# A nanobody against a DUF433 protein

The starting design is a nanobody (VHH) that sits on a DUF433 domain-containing protein from Alphaproteobacteria, mainly through CDR3. Every structure and effect described here is predicted; none is measured.

Target sequence: MNAAPAHKEFWKDRLGAPNYAVGEAARYANVAPATVGRWHKNTTLGGRESGAKLSYLQLIELAMVAAWKKEGMKLSDIRVARAYYAAKFDTPHPFATLRLKTDGVDLAMDAGADLLIGNKRGQLAWKSVIGQRFKEFEYEDGLVSRWKAAGVKSPVVIDPRVRFGAPHVQGVPTWLLRERWEAGEPLEEISEDLSVTEENLKAALMFEGIDPREARKNEWVH

Starting design: EVQLVESGGGLVQPGGSLRLSCAASGYSISIYRMGWYRQAPGKGREFVAAIGFNGKTEYADSVKGRFTISRDNSKNTVYLQMNSLRAEDTAVYYCAARLSKLVTSLYWGQGTQVTVSS

Predicted starting complex, target first:
């Protein structure tokens, strides 16, 4: 019979559970915290109780909408697409379950004539930009299973299977690496102790808003 | 952990009725597409009914007009009202959940036996 561990199905149990504070989600998706509330209230995203933490699925949808809006997609078009795909795929979180290709051409073709991306004026620019930005999202079993939250070249990943979906490098949460650094520990010591390469440690610190090339006041004495 | 627990099965005469319940724990069913499947002895598991997150329903042709699926998100429970039961409805009935029509893996309940006998 099958020997596959039930552990993979466990990670899906928590996808709809509250997990991220509004401020955290806003920072990860690079939007203002007020924008998070506004987009849930005005149906750009699915409904959410005021002040409630976001689930992983809500975070992924926030990240996608933020990316599309930054590239010039109108919020009204996003709302129409959300309603269409929510009904088509029977889910309140269509943007976390919508399978997207690495270029925008397949997305436009999958959506028909196209409701989501389809005005001719922006069509070529959207295909190129959307394709590149969708490489940040990895899919498994019809769901976004990993998000490269600091870009495709960064080792920082949000993955619900790892550390309850905290941003991490090599399995170590970025917040933990920040705390060790802020306590004054040398990079070499943190790297060795937590088995994180110095390159990835620096990337985690940059994600946390720290430039590790700058001096800090609380260095360890050697 | 996610669990789906069915109840309400039993022995019933042809033409009778049963109401199956599926209580979920470990997560809210509000974002899920919920469904009922059944498996008769020696046969494969077959679709019976489904209800979407927004209340839209679908039924297998063999049960249309006789079975009604419903959901109560406040009780985290899905129901299958089965009327005008027939011998061919005899099966183990399974509750199932999936996040969308694109997600291929389903959460399954343990099943509840329904036996329709004269």
């Amino acid at each position: 019979m099958n020997a596959a561990p039930a552990h993979k199905e466990f990670w899906k149990d928590r996808l709809g559970a509250p997990n991220y504070a509004v401020g955290e989600a806003a920072r990860y998706a690079n939007v203002a915290p007020a924008t998070v509330g506004r987009w849930h209230k005005n149906t750009t995203l699915g409904g959410r109780e005021s002040g409630a933490k976001l689930s992983y699925l809500q975070l992924i949808e926030l990240a996608m909408v933020a990316a599309w809006k930054k590239e010039g997609m109108k919020l009204s078009d996003i709302r129409v697409a959300r309603a269409y795909y929510a009904a088509k795929f029977d889910t309140p979180h269509p943007f976390a379950t919508l399978r997207l290709k690495t270029d925008g051409v397949d997305l436009a073709m999958d959506a028909g004539a196209d409701l989501l991306i389809g005005n001719k004026r922006g069509q070529l620019a959207w295909k190129s930009v959307i394709g590149q930005r969708f490489k940040e999202f990895e899919y498994e079993d019809g769901l976004v299973s990993r998000w490269k939250a600091a870009g495709v070249k960064s080792p920082v990943v949000i993955d619900p299977r790892v550390r309850f979906g905290a941003p991490h490098v090599q399995g170590v949460p970025t917040w933990l690496l920040r705390e060790r650094w802020e306590a004054g520990e040398p990079l070499e010591e943190i790297s060795e102790d937590l088995s994180v390469t110095e390159e990835n440690l620096k990337a985690a610190l940059m994600f946390e808003g720290i430039d590790p090339r700058e001096a800090r006041k609380n260095e360890w004495v050697h | 952990e996610v669990q789906l627990v069915e109840s309400g099965g039993g022995l019933v005469q042809p033409g009778g009725s049963l109401r199956l319940s599926c209580a979920a724990s470990g997560y809210s069913i509000s974002i899920y597409r919920m469904g009922w499947y059944r498996q008769a002895p020696g046969k494969g598991r077959e679709f019976v009914a489904a209800i979407g997150f927004n209340g839209k329903t679908e039924y297998a042709d063999s049960v249309k007009g006789r079975f009604t699926i419903s959901r109560d998100n406040s009780k985290n429970t899905v129901y299958l009202q089965m009327n005008s039961l027939r011998a061919e409805d005899t099966a183990v009935y399974y509750c199932a959940a999936r996040l969308s029509k694109l997600v291929t893996s389903l959460y399954w309940g343990q099943g509840t036996q329904v036996t329709v006998s004269s």

Numbering is sequential along each chain, not by antibody convention. In CDR3, binder residues 99 to 103 lie across target Phe89, Asp90, Thr91, Thr97 and Leu143. Binder Thr104 and Ser105 hydrogen-bond to target Asp141, and binder Tyr107 to target Asp13. From the other loops, Arg33 and Phe53 converge on target Asp90, while Ile31 rests against target Pro92 and His93.

All replacements are in the binder. Each variant is built on and compared with the working design, the best so far, and its replacements carry forward only where stated.

## 1. Positions 99 and 106

This variant changes leucine 99 to tyrosine and leucine 106 to alanine. Leu99 touches target Leu143 and hydrogen-bonds through its backbone to target Thr91; Leu106 has no steady partner.

With these replacements, the binder is predicted to bind far less avidly. No reliable binding position emerges, so contacts cannot explain the loss.

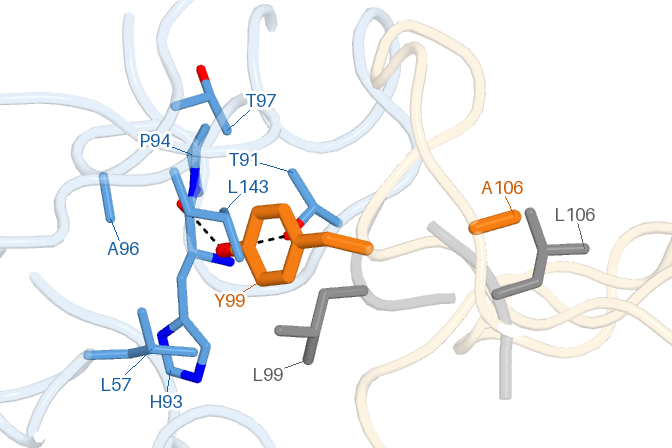
Leucine 99 to tyrosine and leucine 106 to alanine near target Thr91 and Leu143, with old side chains gray, new ones orange and target residues blue. These views use one predicted model apiece and draw its polar contacts as dashes; the discussion ignores those that don't recur across predictions.

## 2. Positions 54 and 105

The replacements are asparagine 54 to arginine and serine 105 to asparagine. Asn54 grazes target Asp90, and Ser105 hydrogen-bonds to target Lys12 and Asp141.

Once both are in the sequence, affinity is expected to be lower. Arg54 only brushes target Ala86 and Asp90, Asn105 loses the serine's bonds, and binder Thr104 releases target Asp141. Disruption of this polar network is a plausible cause.

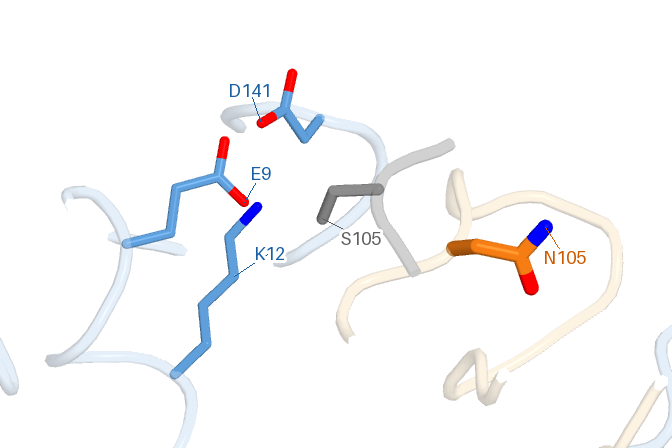
Serine 105 to asparagine beside target Glu9, Lys12 and Asp141.

## 3. Positions 99 and 100

Leucine 99 to tryptophan accompanies serine 100 to arginine. Leu99 contacts target Thr91 and Leu143, and Ser100 lies against target Thr91 and Thr97.

The predicted consequence is greatly weakened binding, with no dependable placement. Two bulkier neighbors may crowd the center of the interface.

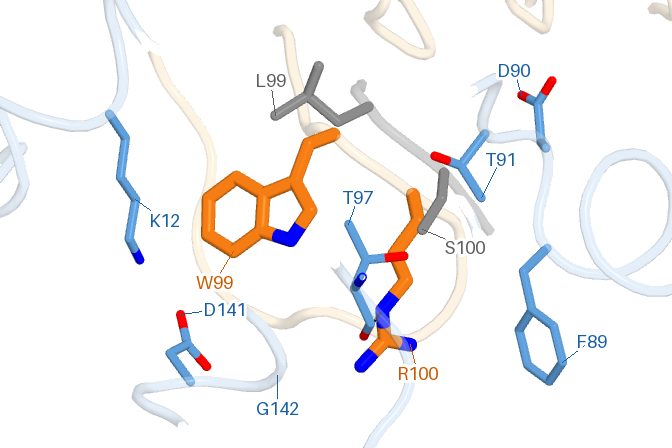
Leucine 99 to tryptophan and serine 100 to arginine near target Phe89, Thr91 and Thr97.

## 4. Positions 101 and 106

This variant pairs lysine 101 to leucine with leucine 106 to alanine. Lys101 lies against target Phe89 and Asp90, sharing a backbone hydrogen bond with Phe89; Leu106 makes no lasting contact.

Against the working design, the pair is predicted to make a better binder, and both replacements carry forward. Leu101 retains the lysine's contacts. Ala106 meets target Pro5 and bonds backbone to backbone with target Ala6, although binder Tyr107 stops leaning on target Lys12. Leucine may better suit the nonpolar Phe89 ring, and alanine may let the target's N-terminus approach, but their contributions cannot be separated.

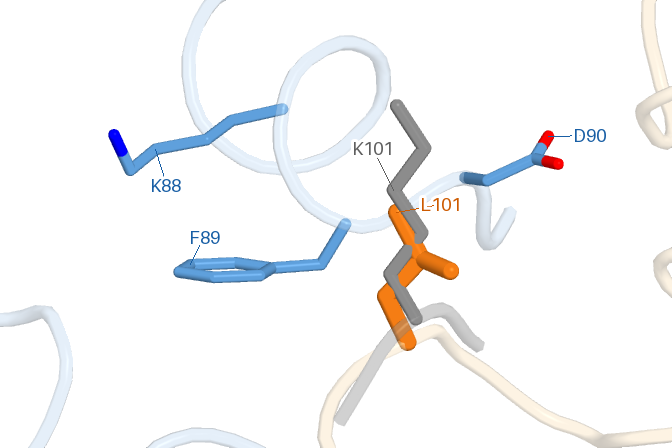
Lysine 101 to leucine beside target Lys88, Phe89 and Asp90.

## 5. Positions 58 and 99

Glutamate 58 to serine comes with leucine 99 to aspartate. Glu58 has no steady partner, while Leu99 now contacts target Lys12, Thr91 and Leu143.

The prediction flags a possible large affinity loss, and the complex is poorly defined. Placing a charge beside nonpolar Leu143 is probably costly.

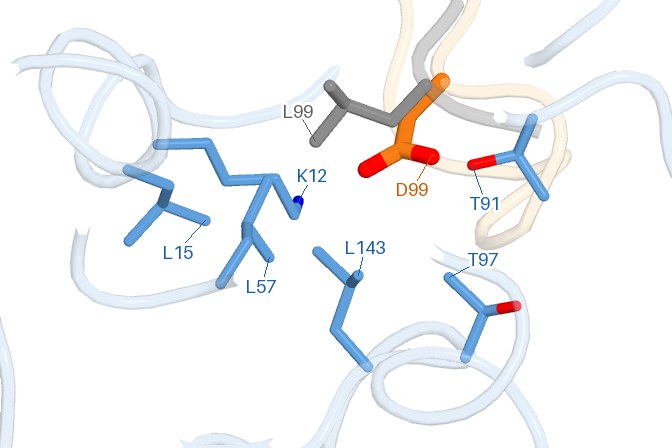
Leucine 99 to aspartate, laid onto the earlier design's pose, near target Lys12, Thr91 and Leu143.

## 6. Positions 33 and 58

The replacements are arginine 33 to asparagine and glutamate 58 to aspartate. Arg33 forms a salt bridge with target Asp90; Glu58 makes no regular contact.

With both tried, binding drops sharply, per model, and no convincing arrangement appears. Short, neutral asparagine cannot supply the salt bridge, which likely contributes.

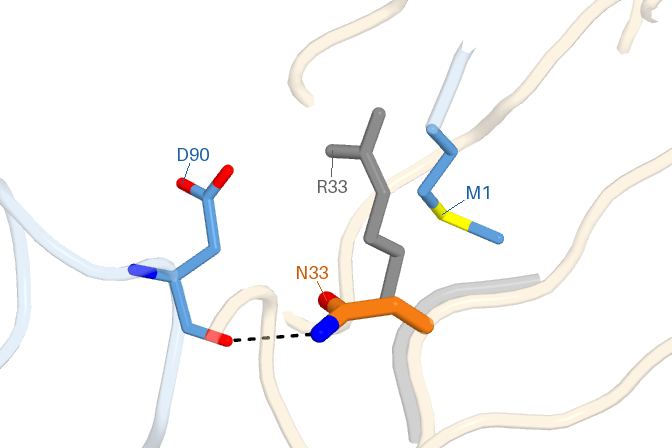
Arginine 33 to asparagine near target Met1 and Asp90.

## 7. Positions 53 and 58

Phenylalanine 53 to methionine joins glutamate 58 to aspartate. Phe53 covers target Ala86, Asp90, Thr91 and Pro92, with a bond from its backbone to Asp90. Glu58 lacks a consistent partner.

With this pair, the modelled binder may well bind far less avidly. Its placement is uncertain; flexible methionine may substitute poorly for a flat ring.

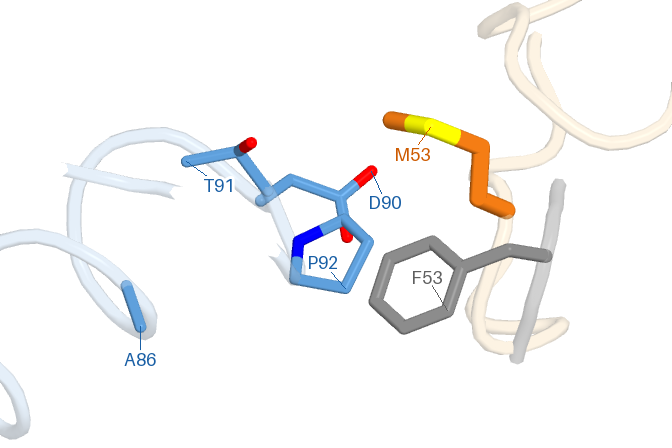
Phenylalanine 53 to methionine near target Ala86, Asp90 and Pro92.

## 8. Positions 98 and 107

This variant changes arginine 98 to valine and tyrosine 107 to tryptophan. Arg98 touches target Pro5, and Tyr107 hydrogen-bonds to the side chain and backbone of target Asp13.

Once both are in place, computed affinity is about unchanged. Val98 loses contact, while Trp107 leans on target Lys12 and still bonds to Asp13. Gains and losses may cancel.

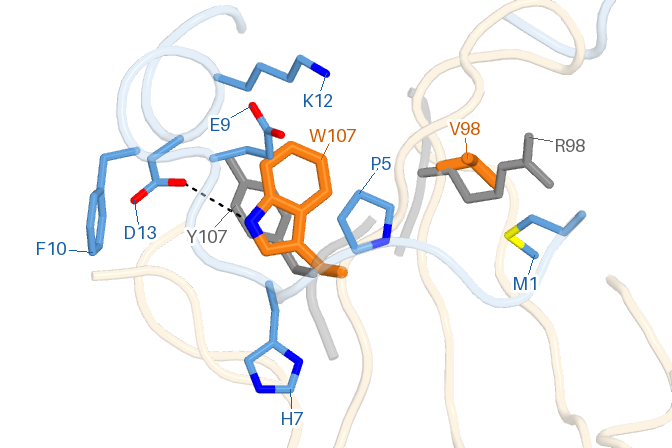
Tyrosine 107 to tryptophan and arginine 98 to valine near target Pro5, Lys12 and Asp13.

## 9. Positions 99 and 106

Leucine 99 to tyrosine now accompanies alanine 106 to phenylalanine. Leu99 contacts target Lys12, Thr91 and Leu143; Ala106 engages target Pro5 and Ala6.

The modelled consequence is roughly preserved binding. Tyr99 additionally reaches target Leu15 and Leu57 and bonds to the Lys12 backbone, while Phe106 disengages, perhaps offsetting those gains. Compared with variant 1, this suggests that tolerance of Tyr99 depends on the surrounding sequence.

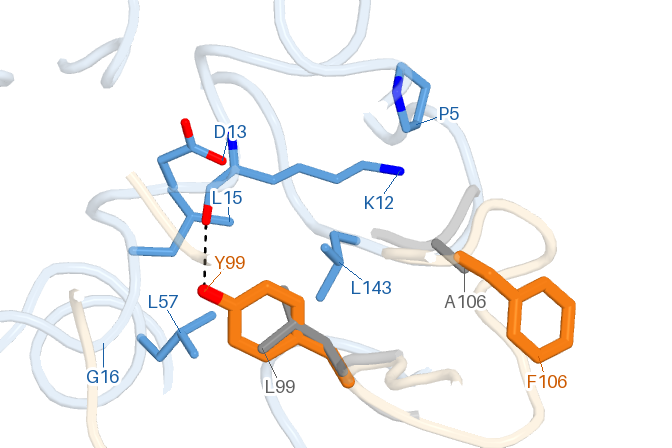
Leucine 99 to tyrosine and alanine 106 to phenylalanine near target Pro5, Lys12, Leu15 and Leu57.

## 10. Positions 101 and 107

The replacements are leucine 101 to phenylalanine and tyrosine 107 to leucine. Leu101 rests on target Phe89 and Asp90, and Tyr107 bonds to target Asp13.

Against the working design, they are predicted to leave a poorer binder. Phe101 keeps the same contacts, but Leu107 only skims Asp13. Losing the tyrosine's hydrogen bonds seems the likelier cause.

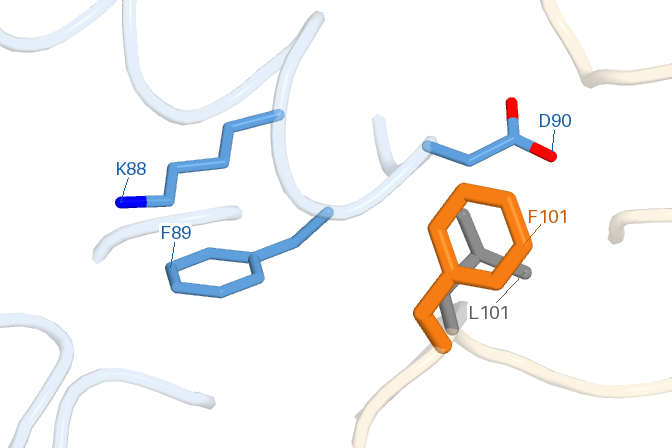
Leucine 101 to phenylalanine beside target Lys88, Phe89 and Asp90.

## 11. Positions 105 and 107

Serine 105 to arginine comes with tyrosine 107 to tryptophan. Ser105 bonds to target Lys12 and Asp141, and Tyr107 to target Asp13.

The prediction flags a possible steep loss of affinity. Arg105 forms salt bridges with target Glu9 and Asp141 but sits near positively charged Lys12. Trp107 makes no bond to Asp13, and binder Thr104 loses its backbone bond to Asp141. Repulsion and lost hydrogen bonds may outweigh the new bridges.

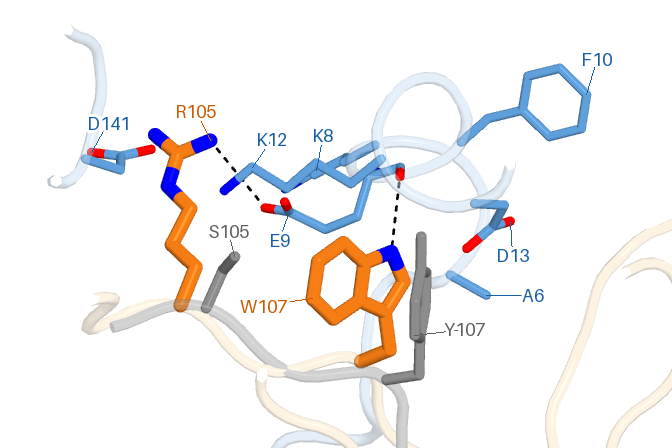
Serine 105 to arginine and tyrosine 107 to tryptophan near target Glu9, Lys12, Asp13 and Asp141.

## 12. Positions 99 and 106

This variant changes leucine 99 to arginine and alanine 106 to leucine. Leu99 lies against target Lys12 and Leu143; Ala106 meets target Pro5 and Ala6.

With both tried, modelled binding falls steeply, and no clear binding position remains. Arginine probably suits neither nonpolar Leu143 nor positive Lys12.

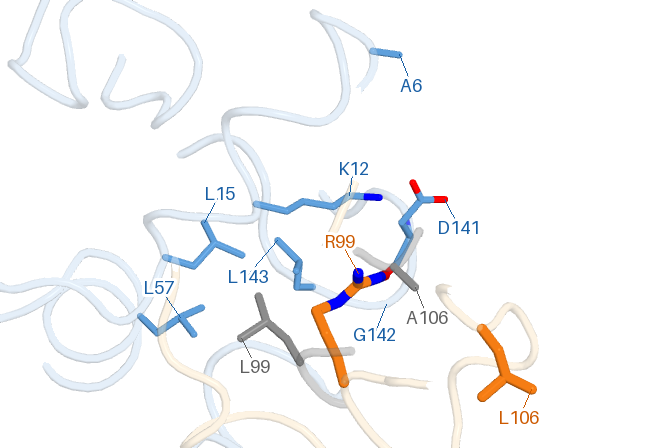
Leucine 99 to arginine and alanine 106 to leucine near target Ala6, Lys12 and Leu143.

## 13. Positions 52 and 101

Glycine 52 to aspartate joins leucine 101 to tryptophan. Gly52 just reaches target Asp90, while Leu101 contacts target Phe89 and Asp90.

With these, the binder is expected to bind much less avidly, and it cannot be placed reliably. Asp52 may repel Asp90, or tryptophan may be too bulky.

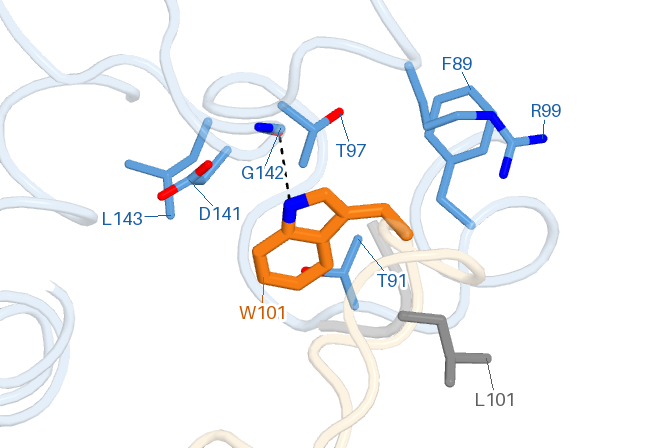
Leucine 101 to tryptophan near target Phe89, Thr91 and Thr97.

## 14. Positions 52 and 105

The replacements are glycine 52 to asparagine and serine 105 to glycine. Gly52 grazes target Asp90; Ser105 bonds to target Lys12 and Asp141.

Once both are present, predicted affinity is far lower, with no trustworthy structure for the complex. Crowding at 52 or the missing hydroxyl at 105 could be responsible.

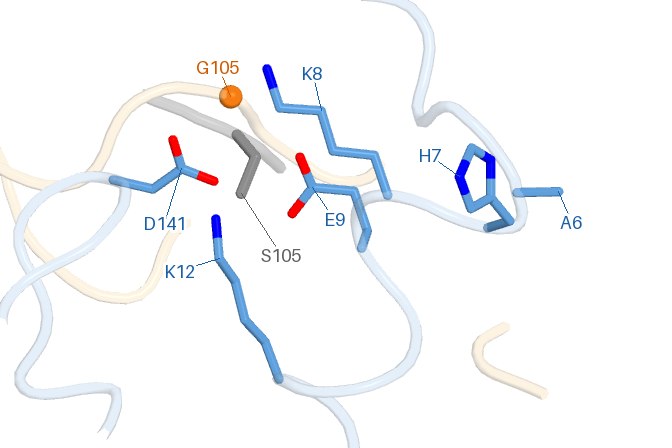
Serine 105 to glycine near target Glu9, Lys12 and Asp141.

## 15. Positions 27 and 103

Tyrosine 27 to valine accompanies valine 103 to threonine. Tyr27 brushes target Asp13, and Val103 touches target Leu143.

Against the working design, the result is a better predicted binder, and both replacements carry forward. Val27 stays peripheral, Thr103 touches target Asp141 as well as Leu143, and binder Ser100 leaves target Thr97. Threonine, shaped like valine but polar, may suit this partly charged surface, though neither replacement is tested alone.

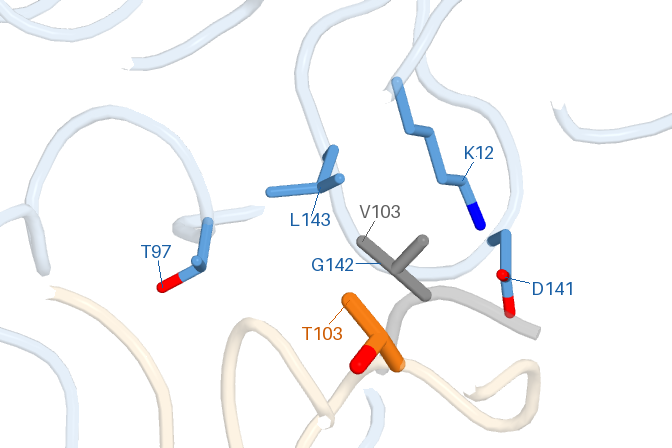
Valine 103 to threonine beside target Asp141, Gly142 and Leu143.

## 16. Positions 27 and 53

This variant changes valine 27 to asparagine and phenylalanine 53 to tyrosine. Val27 skims target Asp13; Phe53 covers target Ala86 and Asp90 through Pro92.

The prediction flags a possible major affinity loss. Asn27 bonds to the Asp13 backbone, but Tyr53 loses Ala86 and the backbone bond to Asp90. The added hydroxyl may displace the ring.

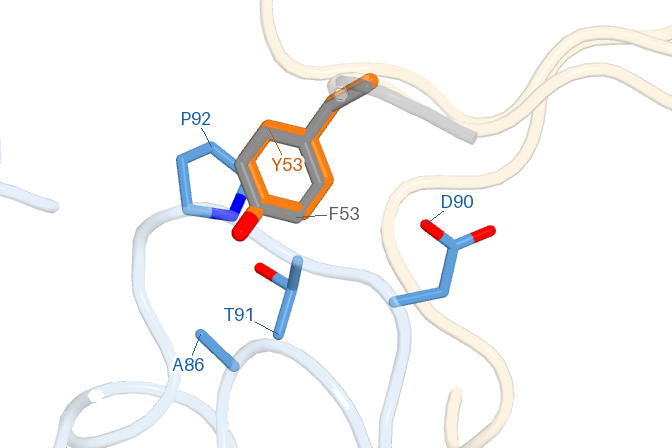
Phenylalanine 53 to tyrosine near target Ala86, Asp90 and Pro92.

## 17. Positions 53 and 105

Phenylalanine 53 to isoleucine comes with serine 105 to glycine. Phe53 spans the patch around target Asp90, and Ser105 links target Lys12 and Asp141.

With both tried, binding drops heavily, per model, and the binder's position is unresolved. Removing both ring and hydroxyl probably loosens two separate anchors.

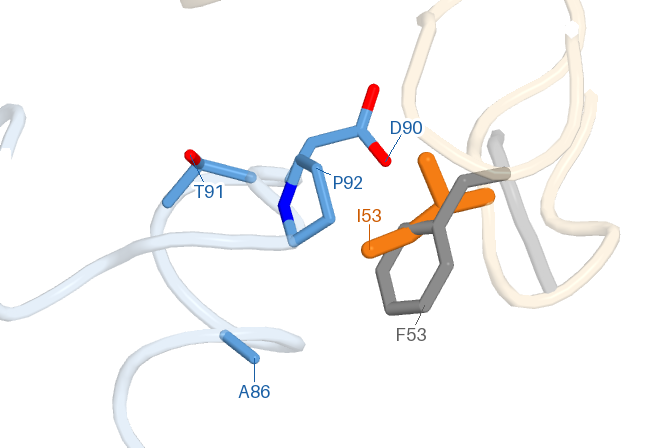
Phenylalanine 53 to isoleucine near target Ala86, Asp90 and Pro92.

## 18. Positions 101 and 106

The replacements are leucine 101 to lysine and alanine 106 to tyrosine. Leu101 contacts target Phe89 and Asp90, while Ala106 now only grazes target Pro5.

With this pair, the modelled binder may well bind far less avidly. Lys101 keeps the contacts, but Tyr106 finds no steady partner. Binder Tyr107 loses its bond to the target Lys12 backbone, and binder Trp108 leaves target Ala4. Bulk at 106 may disturb these neighbors, and the restored charge may also cost.

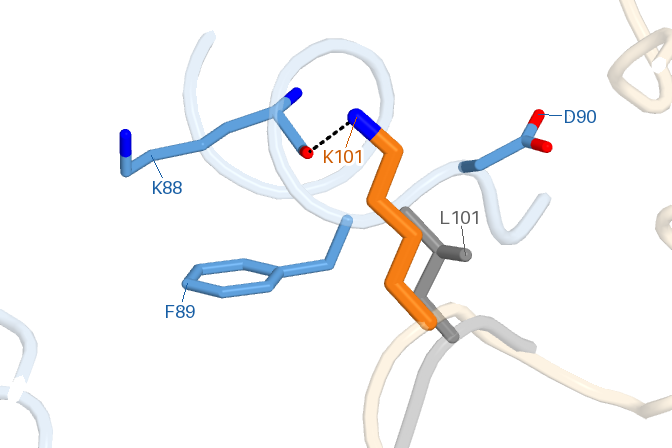
Leucine 101 to lysine beside target Lys88, Phe89 and Asp90.

## What this target wants

The best design overall is variant 15, carrying tyrosine 27 to valine, lysine 101 to leucine, valine 103 to threonine and leucine 106 to alanine. It is predicted to bind far better than the start, with moderate confidence in its interface.

Final design: EVQLVESGGGLVQPGGSLRLSCAASGVSISIYRMGWYRQAPGKGREFVAAIGFNGKTEYADSVKGRFTISRDNSKNTVYLQMNSLRAEDTAVYYCAARLSLLTTSAYWGQGTQVTVSS

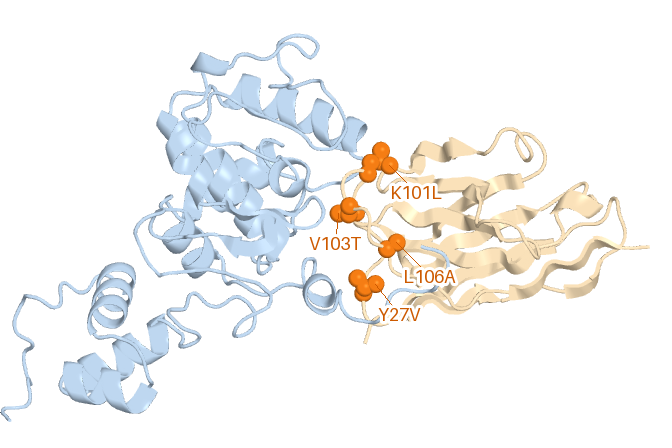
The final complex, with the target pale blue, the binder pale orange and side chains that differ from the start as orange spheres.

The predictions favor a binder that grips target Asp90 with positive Arg33 and the plain aromatic ring of Phe53, keeping Gly52 small. In CDR3 they favor nonpolar Leu99 against target Leu143, Leu101 and Leu102 against target Phe89, and small hydroxyl side chains at 103 to 105 around target Asp141. Alanine at 106 and an aromatic hydrogen-bond donor at 107, facing target Asp13, complete the interface.

Because replacements come in pairs, lessons about single positions remain inferences. The predictions argue against charge at 99, substitutes for Arg33, Gly52, Phe53 or Ser105, and trading established hydrogen bonds for salt bridges beside target Lys12.